The starting design is a 116-residue nanobody that sits across a helix and the neighbouring strands and loops of its target, a helix-turn-helix domain-containing protein from Curtobacterium. All structures and binding outcomes here are computed predictions, not measurements.

Target sequence: MTVDAPMKTELPSPRLRRLLTLAETADALRKNESQLRWMIQQKTAPPHAKVGGRIYFDADLLAAWLDEQFEASA

Starting design: EVQLVESGGGQVETGGSLRLSCQASGSISGLLFMAWFRQRPGKEREFVATINIGDGSTTYGSSVKGRFTISRDNAKSTVYLQMNSLKPEDTAVYYCYASSITYSSWGQGTQVTVSS

The predicted pose of the binder on its target:
Amino acid sequence: MTVDAPMKTELPSPRLRRLLTLAETADALRKNESQLRWMIQQKTAPPHAKVGGRIYFDADLLAAWLDEQFEASA
Amino acid sequence: EVQLVESGGGQVETGGSLRLSCQASGSISGLLFMAWFRQRPGKEREFVATINIGDGSTTYGSSVKGRFTISRDNAKSTVYLQMNSLKPEDTAVYYCYASSITYSSWGQGTQVTVSS
């Protein structure tokens, strides 16, 4: 099942996995993992949670964070 | 999986306050985040606030920071959104969102209407 297609504003049913790893998030931000870990340490990173020693980011919360960053830098 | 039930929406005057609740049920032990989003008339759904279930840290959208507070109960099955200093532009359907390692879920939404 492919993920998307251009987004539509639908309320989704519960669905499998919407989390990104540190590597996936760094790539999405056009950064490397060290830069993203630095951002986490400096408290400037997107919302994240640590589970079993690994850091995860929520895709919807990341998108919202990005929107806020574009507004701030404008 | 997790089911989400929102409550607390309604009508309130400008400058007033409301407290929304979102109760999670089902497989809640794996929750990482709970959050509130809203969809204002004619707008796309937008982020309002999130809380990390594990450590309690919070993040707010810029339009609500300082006026809204997300919190959780001691059992970590319910999150709240305390909305103060409400404005007509806060009128929206407010959606609860929950995210775990294996799934995410949305609530059905609750209407908040702020009259002038």

The binder's Phe33 lies at the centre, against target Pro47, His48, Ala49, Asp58 and Leu61. Framework residues Phe37 and Phe47 help cover target Leu61, and CDR2 runs along the target loop carrying Pro47. CDR3 hydrogen-bonds to target Asp58 and Asp60 and reaches Arg18 and Leu19. Each mutant is built on and compared with the template, the best design so far.

The first mutant has proline in place of Phe33 and glycine in place of Ser100. Its predicted interface is less stable, and the template stays. Phe33, in CDR1, has broad contacts, whereas Ser100, in CDR3, only grazes target Leu19. The mutant cannot be placed reliably on the target. Loss of the central aromatic ring is a likely cause, but both substitutions also alter backbone flexibility, and their effects are not separated.

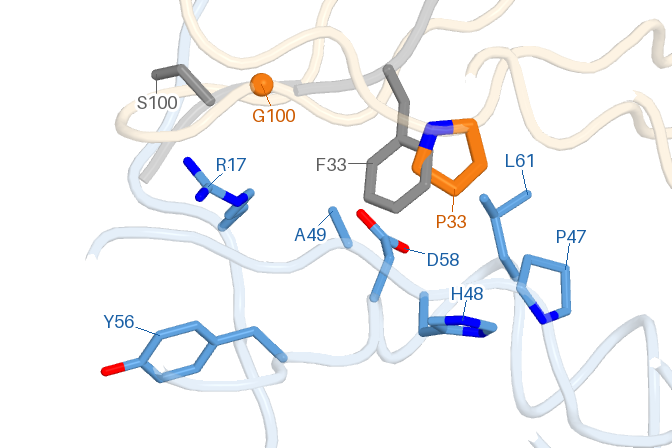
Phe33 to proline and Ser100 to glycine near target Pro47, His48, Asp58 and Leu61, with old side chains gray, new ones orange and target residues blue. Here and below, any dashes link polar atoms that lie close in one sampled model; the text follows the consensus of the predictions, so the two can differ.

Valine in place of Tyr97, with glutamine in place of Ser104, leaves the binder's modelled hold looser, and neither is kept. In the template's CDR3, Tyr97 lies against target Asp58 and Asp60 and hydrogen-bonds to both, while Ser104 touches target Arg18. Valine has no hydroxyl for such bonds, but no dependable pose emerges, and either substitution could be responsible.

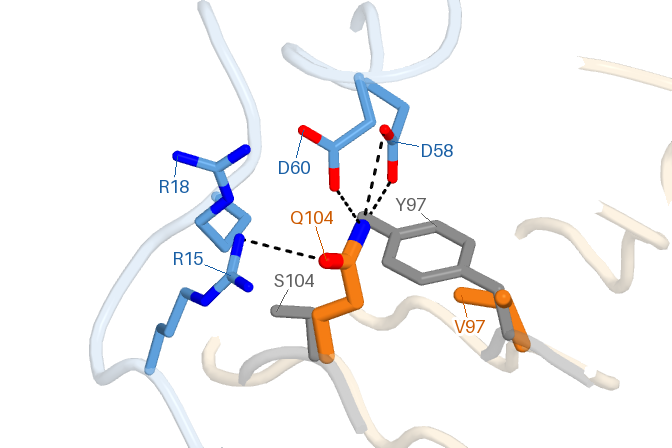
Tyr97 to valine and Ser104 to glutamine, with target Arg15, Arg18, Asp58 and Asp60.

Built into the template, tyrosine in place of Ile101 roughly preserves predicted binding. Both side chains at this CDR3 position rest against target Leu19 and Tyr56. The site appears to accept an aliphatic or an aromatic group, and the added hydroxyl finds no partner. Ile101 stays.

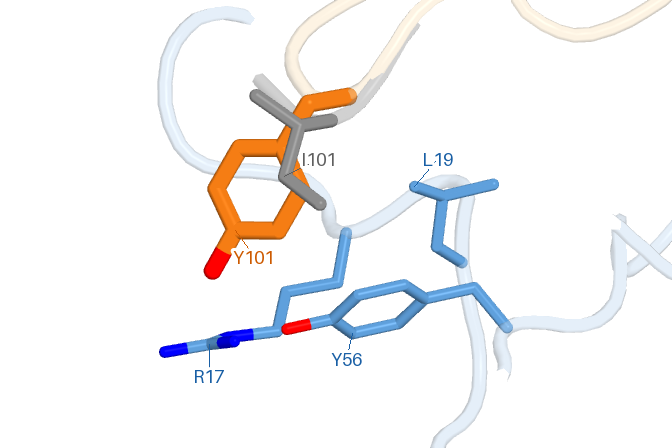
Ile101 to tyrosine, beside target Leu19 and Tyr56.

With threonine in place of Tyr97, computed binding stays about level. The shorter side chain gives up the hydrogen bonds to target Asp58 and Asp60 and makes no lasting contact of its own. Those bonds may be worth little overall, perhaps because water serves the aspartates equally well, so their loss alone is a poor explanation for the valine and glutamine mutant. The template keeps Tyr97.

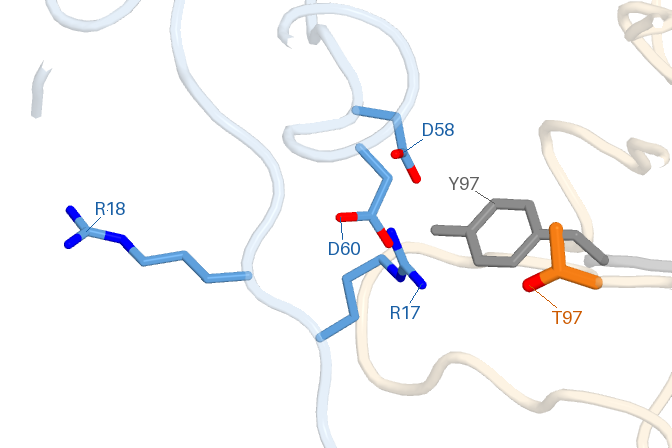
Tyr97 to threonine, with target Arg18, Asp58 and Asp60.

Tryptophan in place of Thr59 pushes predicted binding sharply upward. Threonine at this CDR2 position touches only target Pro47. Tryptophan spreads over Pro46, Pro47 and His48 of that loop and hydrogen-bonds to the backbone of target Ala45. Proline rings stack well on aromatic faces, and the indole NH can donate to a backbone carbonyl, which plausibly explains the fit. This mutant becomes the template.

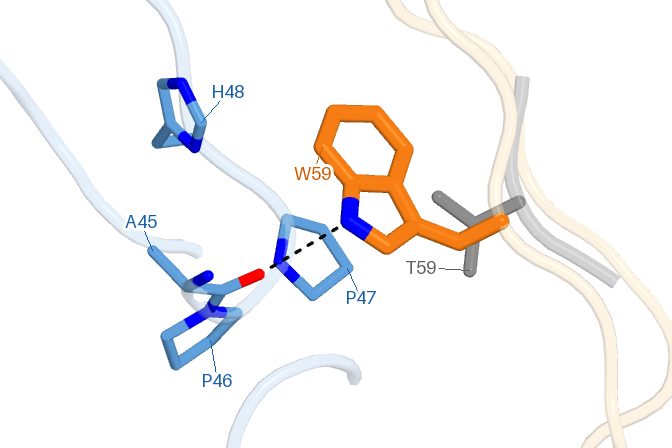
Thr59 to tryptophan, at the target loop from Ala45 to His48.

The modelled interface with tyrosine in place of Ser99 is far less stable. In the template, this small CDR3 residue hydrogen-bonds to target Arg18 and Asp58. The mutant has no trustworthy pose, and a reasonable inference is that the ring is too large for the space the serine fills. Ser99 is retained.

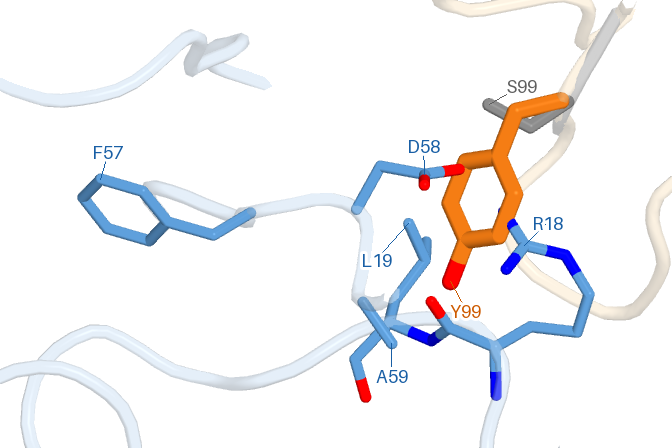
Ser99 to tyrosine, overlaid on the template's pose, with target Arg18, Leu19, Phe57 and Asp58.

Phenylalanine in place of Leu32 and histidine in place of Ser99 leave the expected hold much looser, so the template is unchanged. Leu32, in CDR1, normally meets a hydrophobic patch of target Leu19, Ala49 and Val51, and where the new rings would lie is unresolved. Crowding at binder position 99 would agree with the tyrosine result, although the phenylalanine may contribute.

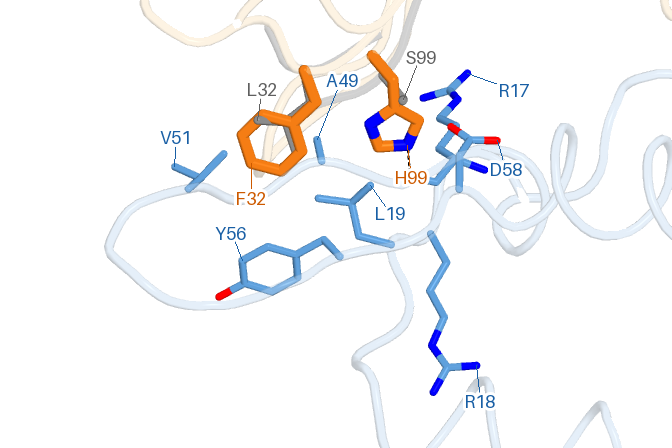
Leu32 to phenylalanine and Ser99 to histidine, with target Arg18, Leu19, Ala49, Val51 and Asp58.

Introduced into the template, leucine in place of Ala35 greatly weakens predicted binding. The alanine, at the end of CDR1, just brushes target Leu61, and the mutant settles into no clear position. Binder Phe33, Phe37 and Thr50 already surround that target leucine, so there is probably no room for three more carbons. The alanine stays.

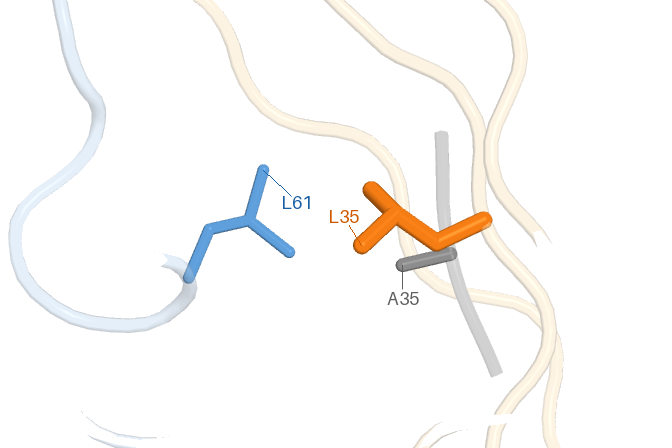
Ala35 to leucine, beside target Leu61.

With isoleucine in place of Thr50 and arginine in place of Thr102, computed binding goes up, and both enter the template. Ile50, in CDR2, keeps the threonine's contacts with target Pro47 and Leu61 while offering them a wholly nonpolar surface. In CDR3, where Thr102 has no consistent contact, Arg102 makes a backbone-to-backbone hydrogen bond with target Arg17.

The binder also shifts. Its Phe47 gains contact with target Trp65 and Glu68, while its Glu46 comes close to the like charge of that glutamate. Its Tyr97 loses contact with target Asp60 and no longer lies against Asp58. The net gain cannot be assigned to either substitution alone.

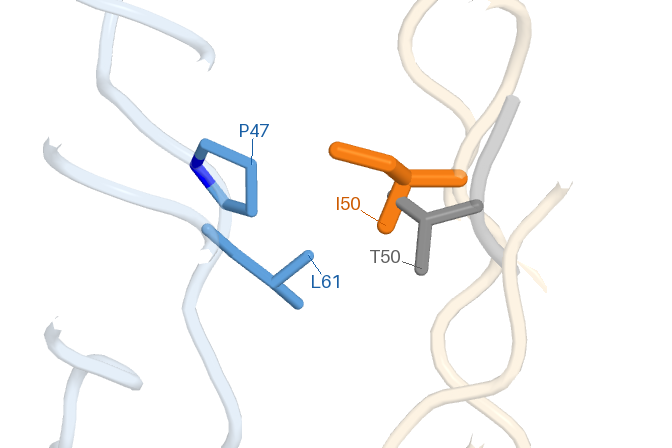
Thr50 to isoleucine, with target Pro47 and Leu61.

Arginine in place of Ile50 drives predicted binding steeply downward and is dropped. The isoleucine's contacts with target Pro47 and Leu61 give way to a complex that cannot be modelled with confidence. A long, charged side chain is probably costly to bury between these nonpolar residues.

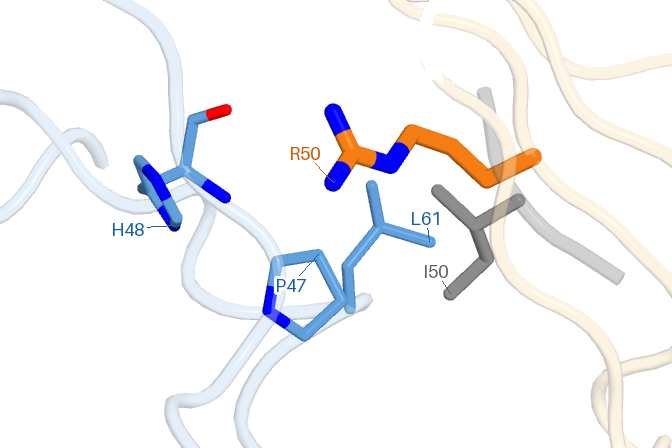
Ile50 to arginine, with target Pro47, His48 and Leu61.

Leucine in place of Ala35 comes up again, now on the template carrying Ile50 and Arg102, and the predicted interface is far less stable. As before, the alanine lightly touches target Leu61 and the leucine mutant has no convincing pose. The binder's shift has apparently opened no extra room, and Ala35 remains.

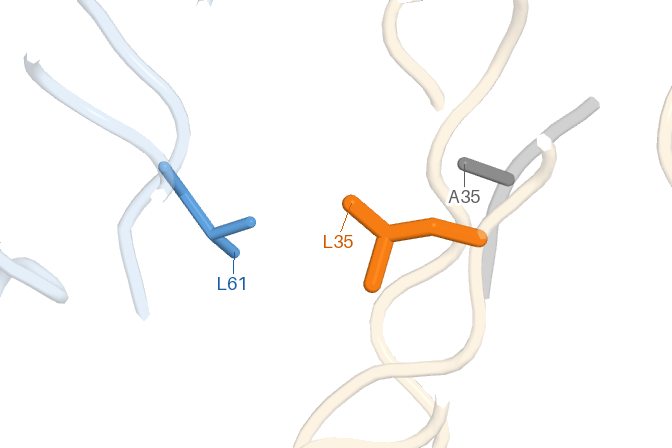
Ala35 to leucine in the current template, next to target Leu61.

Tryptophan in place of Tyr103 leaves the modelled hold tighter and is carried forward. The tyrosine, in CDR3, lies against target Arg15 and Leu16, whereas Trp103 hydrogen-bonds through its backbone to target Arg18. The backbone of binder Ser100 also gains a bond to Arg18, and binder Tyr97 recovers target Asp60, while binder Ser104 loses a backbone bond with target Arg15. The benefit seems to come from a resettling of CDR3 more than from packing of the indole itself.

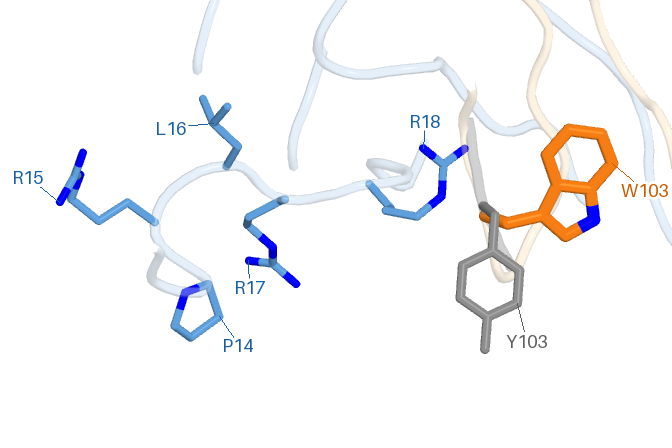
Tyr103 to tryptophan, along target Pro14 to Arg18.

Put back into the template together, threonine in place of Trp59 and tyrosine in place of Trp103 greatly loosen predicted binding. The reversions remove the indole covering target Pro46 to His48 and the residue whose backbone bonds to target Arg18, and no reliable pose remains. This agrees with the earlier gain from each tryptophan, though it does not apportion the loss. Both tryptophans stay.

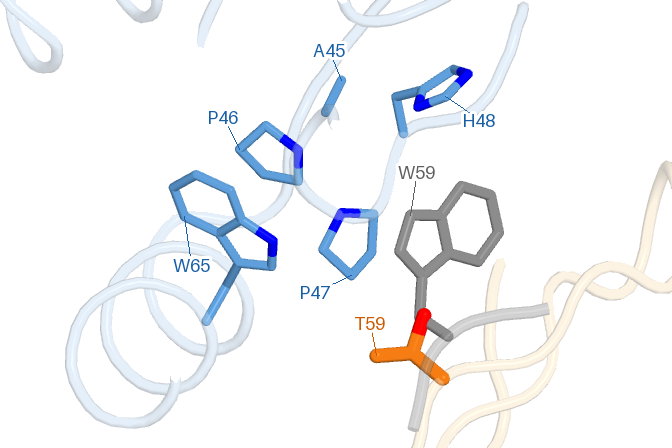
Trp59 to threonine, with target Ala45 to His48 and Trp65.

With phenylalanine in place of Trp59, computed binding falls a long way. The smaller ring touches only target Pro47, losing Pro46, His48 and the bond to the Ala45 backbone. Elsewhere, binder Leu32 and Ile101 pick up target Ala49 and Tyr56 respectively, and binder Phe47 loses target Trp65. An aromatic ring alone seems insufficient without the indole's breadth, its NH or both. Trp59 is kept.

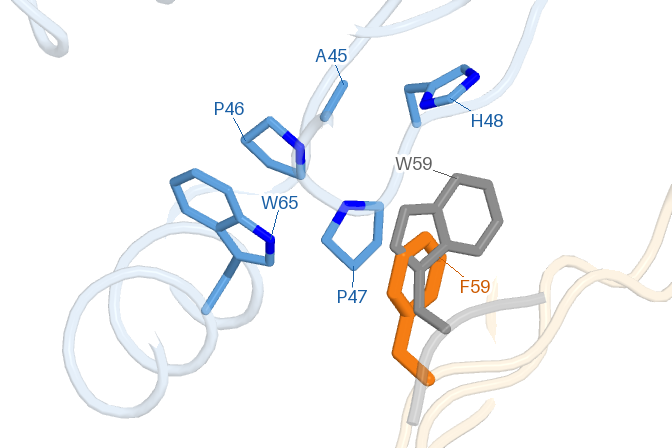
Trp59 to phenylalanine, with target Ala45, Pro46, Pro47 and His48.

Glycine in place of Ser99, with lysine in place of Arg102, moves predicted binding essentially nowhere, and the template stands. Glycine loses the serine's hydrogen bond to target Asp58 and only skims that residue and Arg18. Lysine, like the arginine, hardly reaches target Arg18. Unless the substitutions offset each other, small size seems to matter more at binder position 99 than the hydrogen bond does.

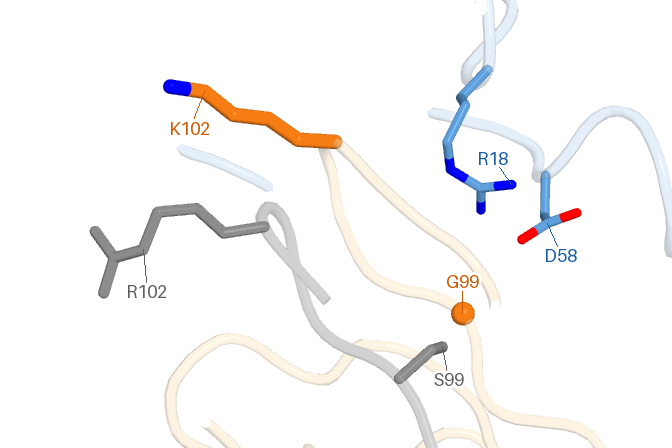
Ser99 to glycine and Arg102 to lysine, with target Arg18 and Asp58.

The interface with tryptophan in place of Ile50 and histidine in place of Tyr97 is predicted to be far less stable, and neither is adopted. In the template, Ile50 fits against target Pro47 and Leu61, and Tyr97 meets target Asp58, Asp60 and Leu61. The mutant's contacts are too uncertain to read. Since an earlier template tolerates threonine at position 97, overfilling at position 50 is the likelier cause, but the pair does not isolate it.

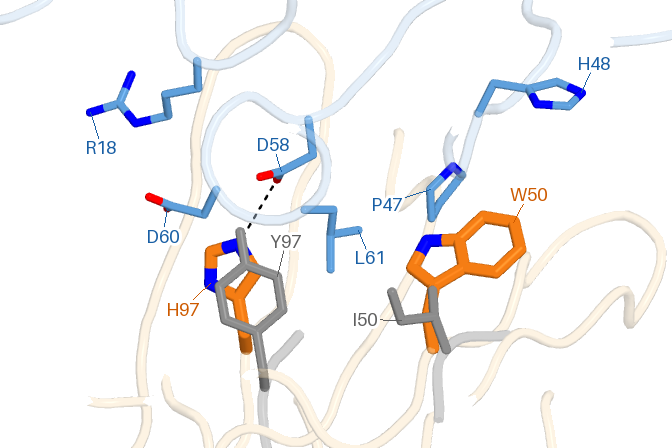
Ile50 to tryptophan and Tyr97 to histidine, with target Pro47, Asp58, Asp60 and Leu61.

The best design overall has isoleucine in place of Thr50, arginine in place of Thr102, and tryptophan in place of both Thr59 and Tyr103. Its interface is modelled with confidence, and its predicted binding is far better than that of the starting design.

Final design: EVQLVESGGGQVETGGSLRLSCQASGSISGLLFMAWFRQRPGKEREFVAIINIGDGSTWYGSSVKGRFTISRDNAKSTVYLQMNSLKPEDTAVYYCYASSIRWSSWGQGTQVTVSS

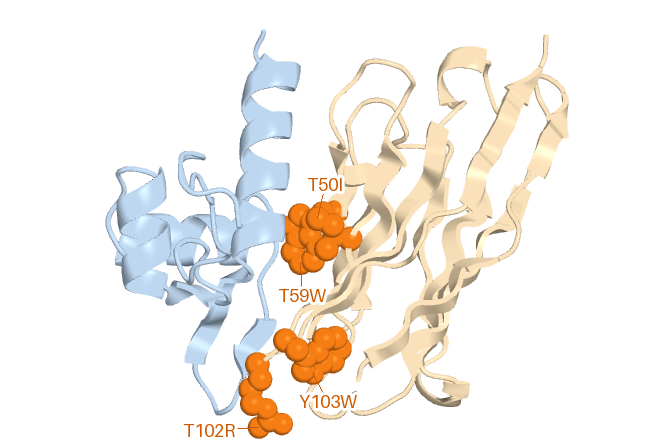
The whole final complex, with the target pale blue, the binder pale orange and the side chains that differ from the start as orange spheres.

Against this target, the predictions favor a binder that covers Pro47 and Leu61 with closely fitted nonpolar side chains. The clearest preference is for tryptophan at binder position 59, spanning the target's proline loop and bonding to its backbone. Beside it sit the binder's aromatic Phe33 and a medium-sized, uncharged residue such as isoleucine at position 50. Binder Phe37 and Phe47 cover the target helix, and binder Asn52 and Ser62 hydrogen-bond to target His48 and Glu68 respectively, though these four are never varied.

In CDR3, the predictions favor a small residue at position 99 and tryptophan at 103, with the loop's backbone bonding to target Arg18. There is some latitude for threonine at 97, tyrosine at 101 and probably lysine at 102. They disfavor leucine at binder position 35, arginine at 50, phenylalanine or threonine at 59, and tyrosine at 99. Proline at 33, tryptophan at 50 and histidine at 99 also look best avoided, although each appears only alongside a second substitution.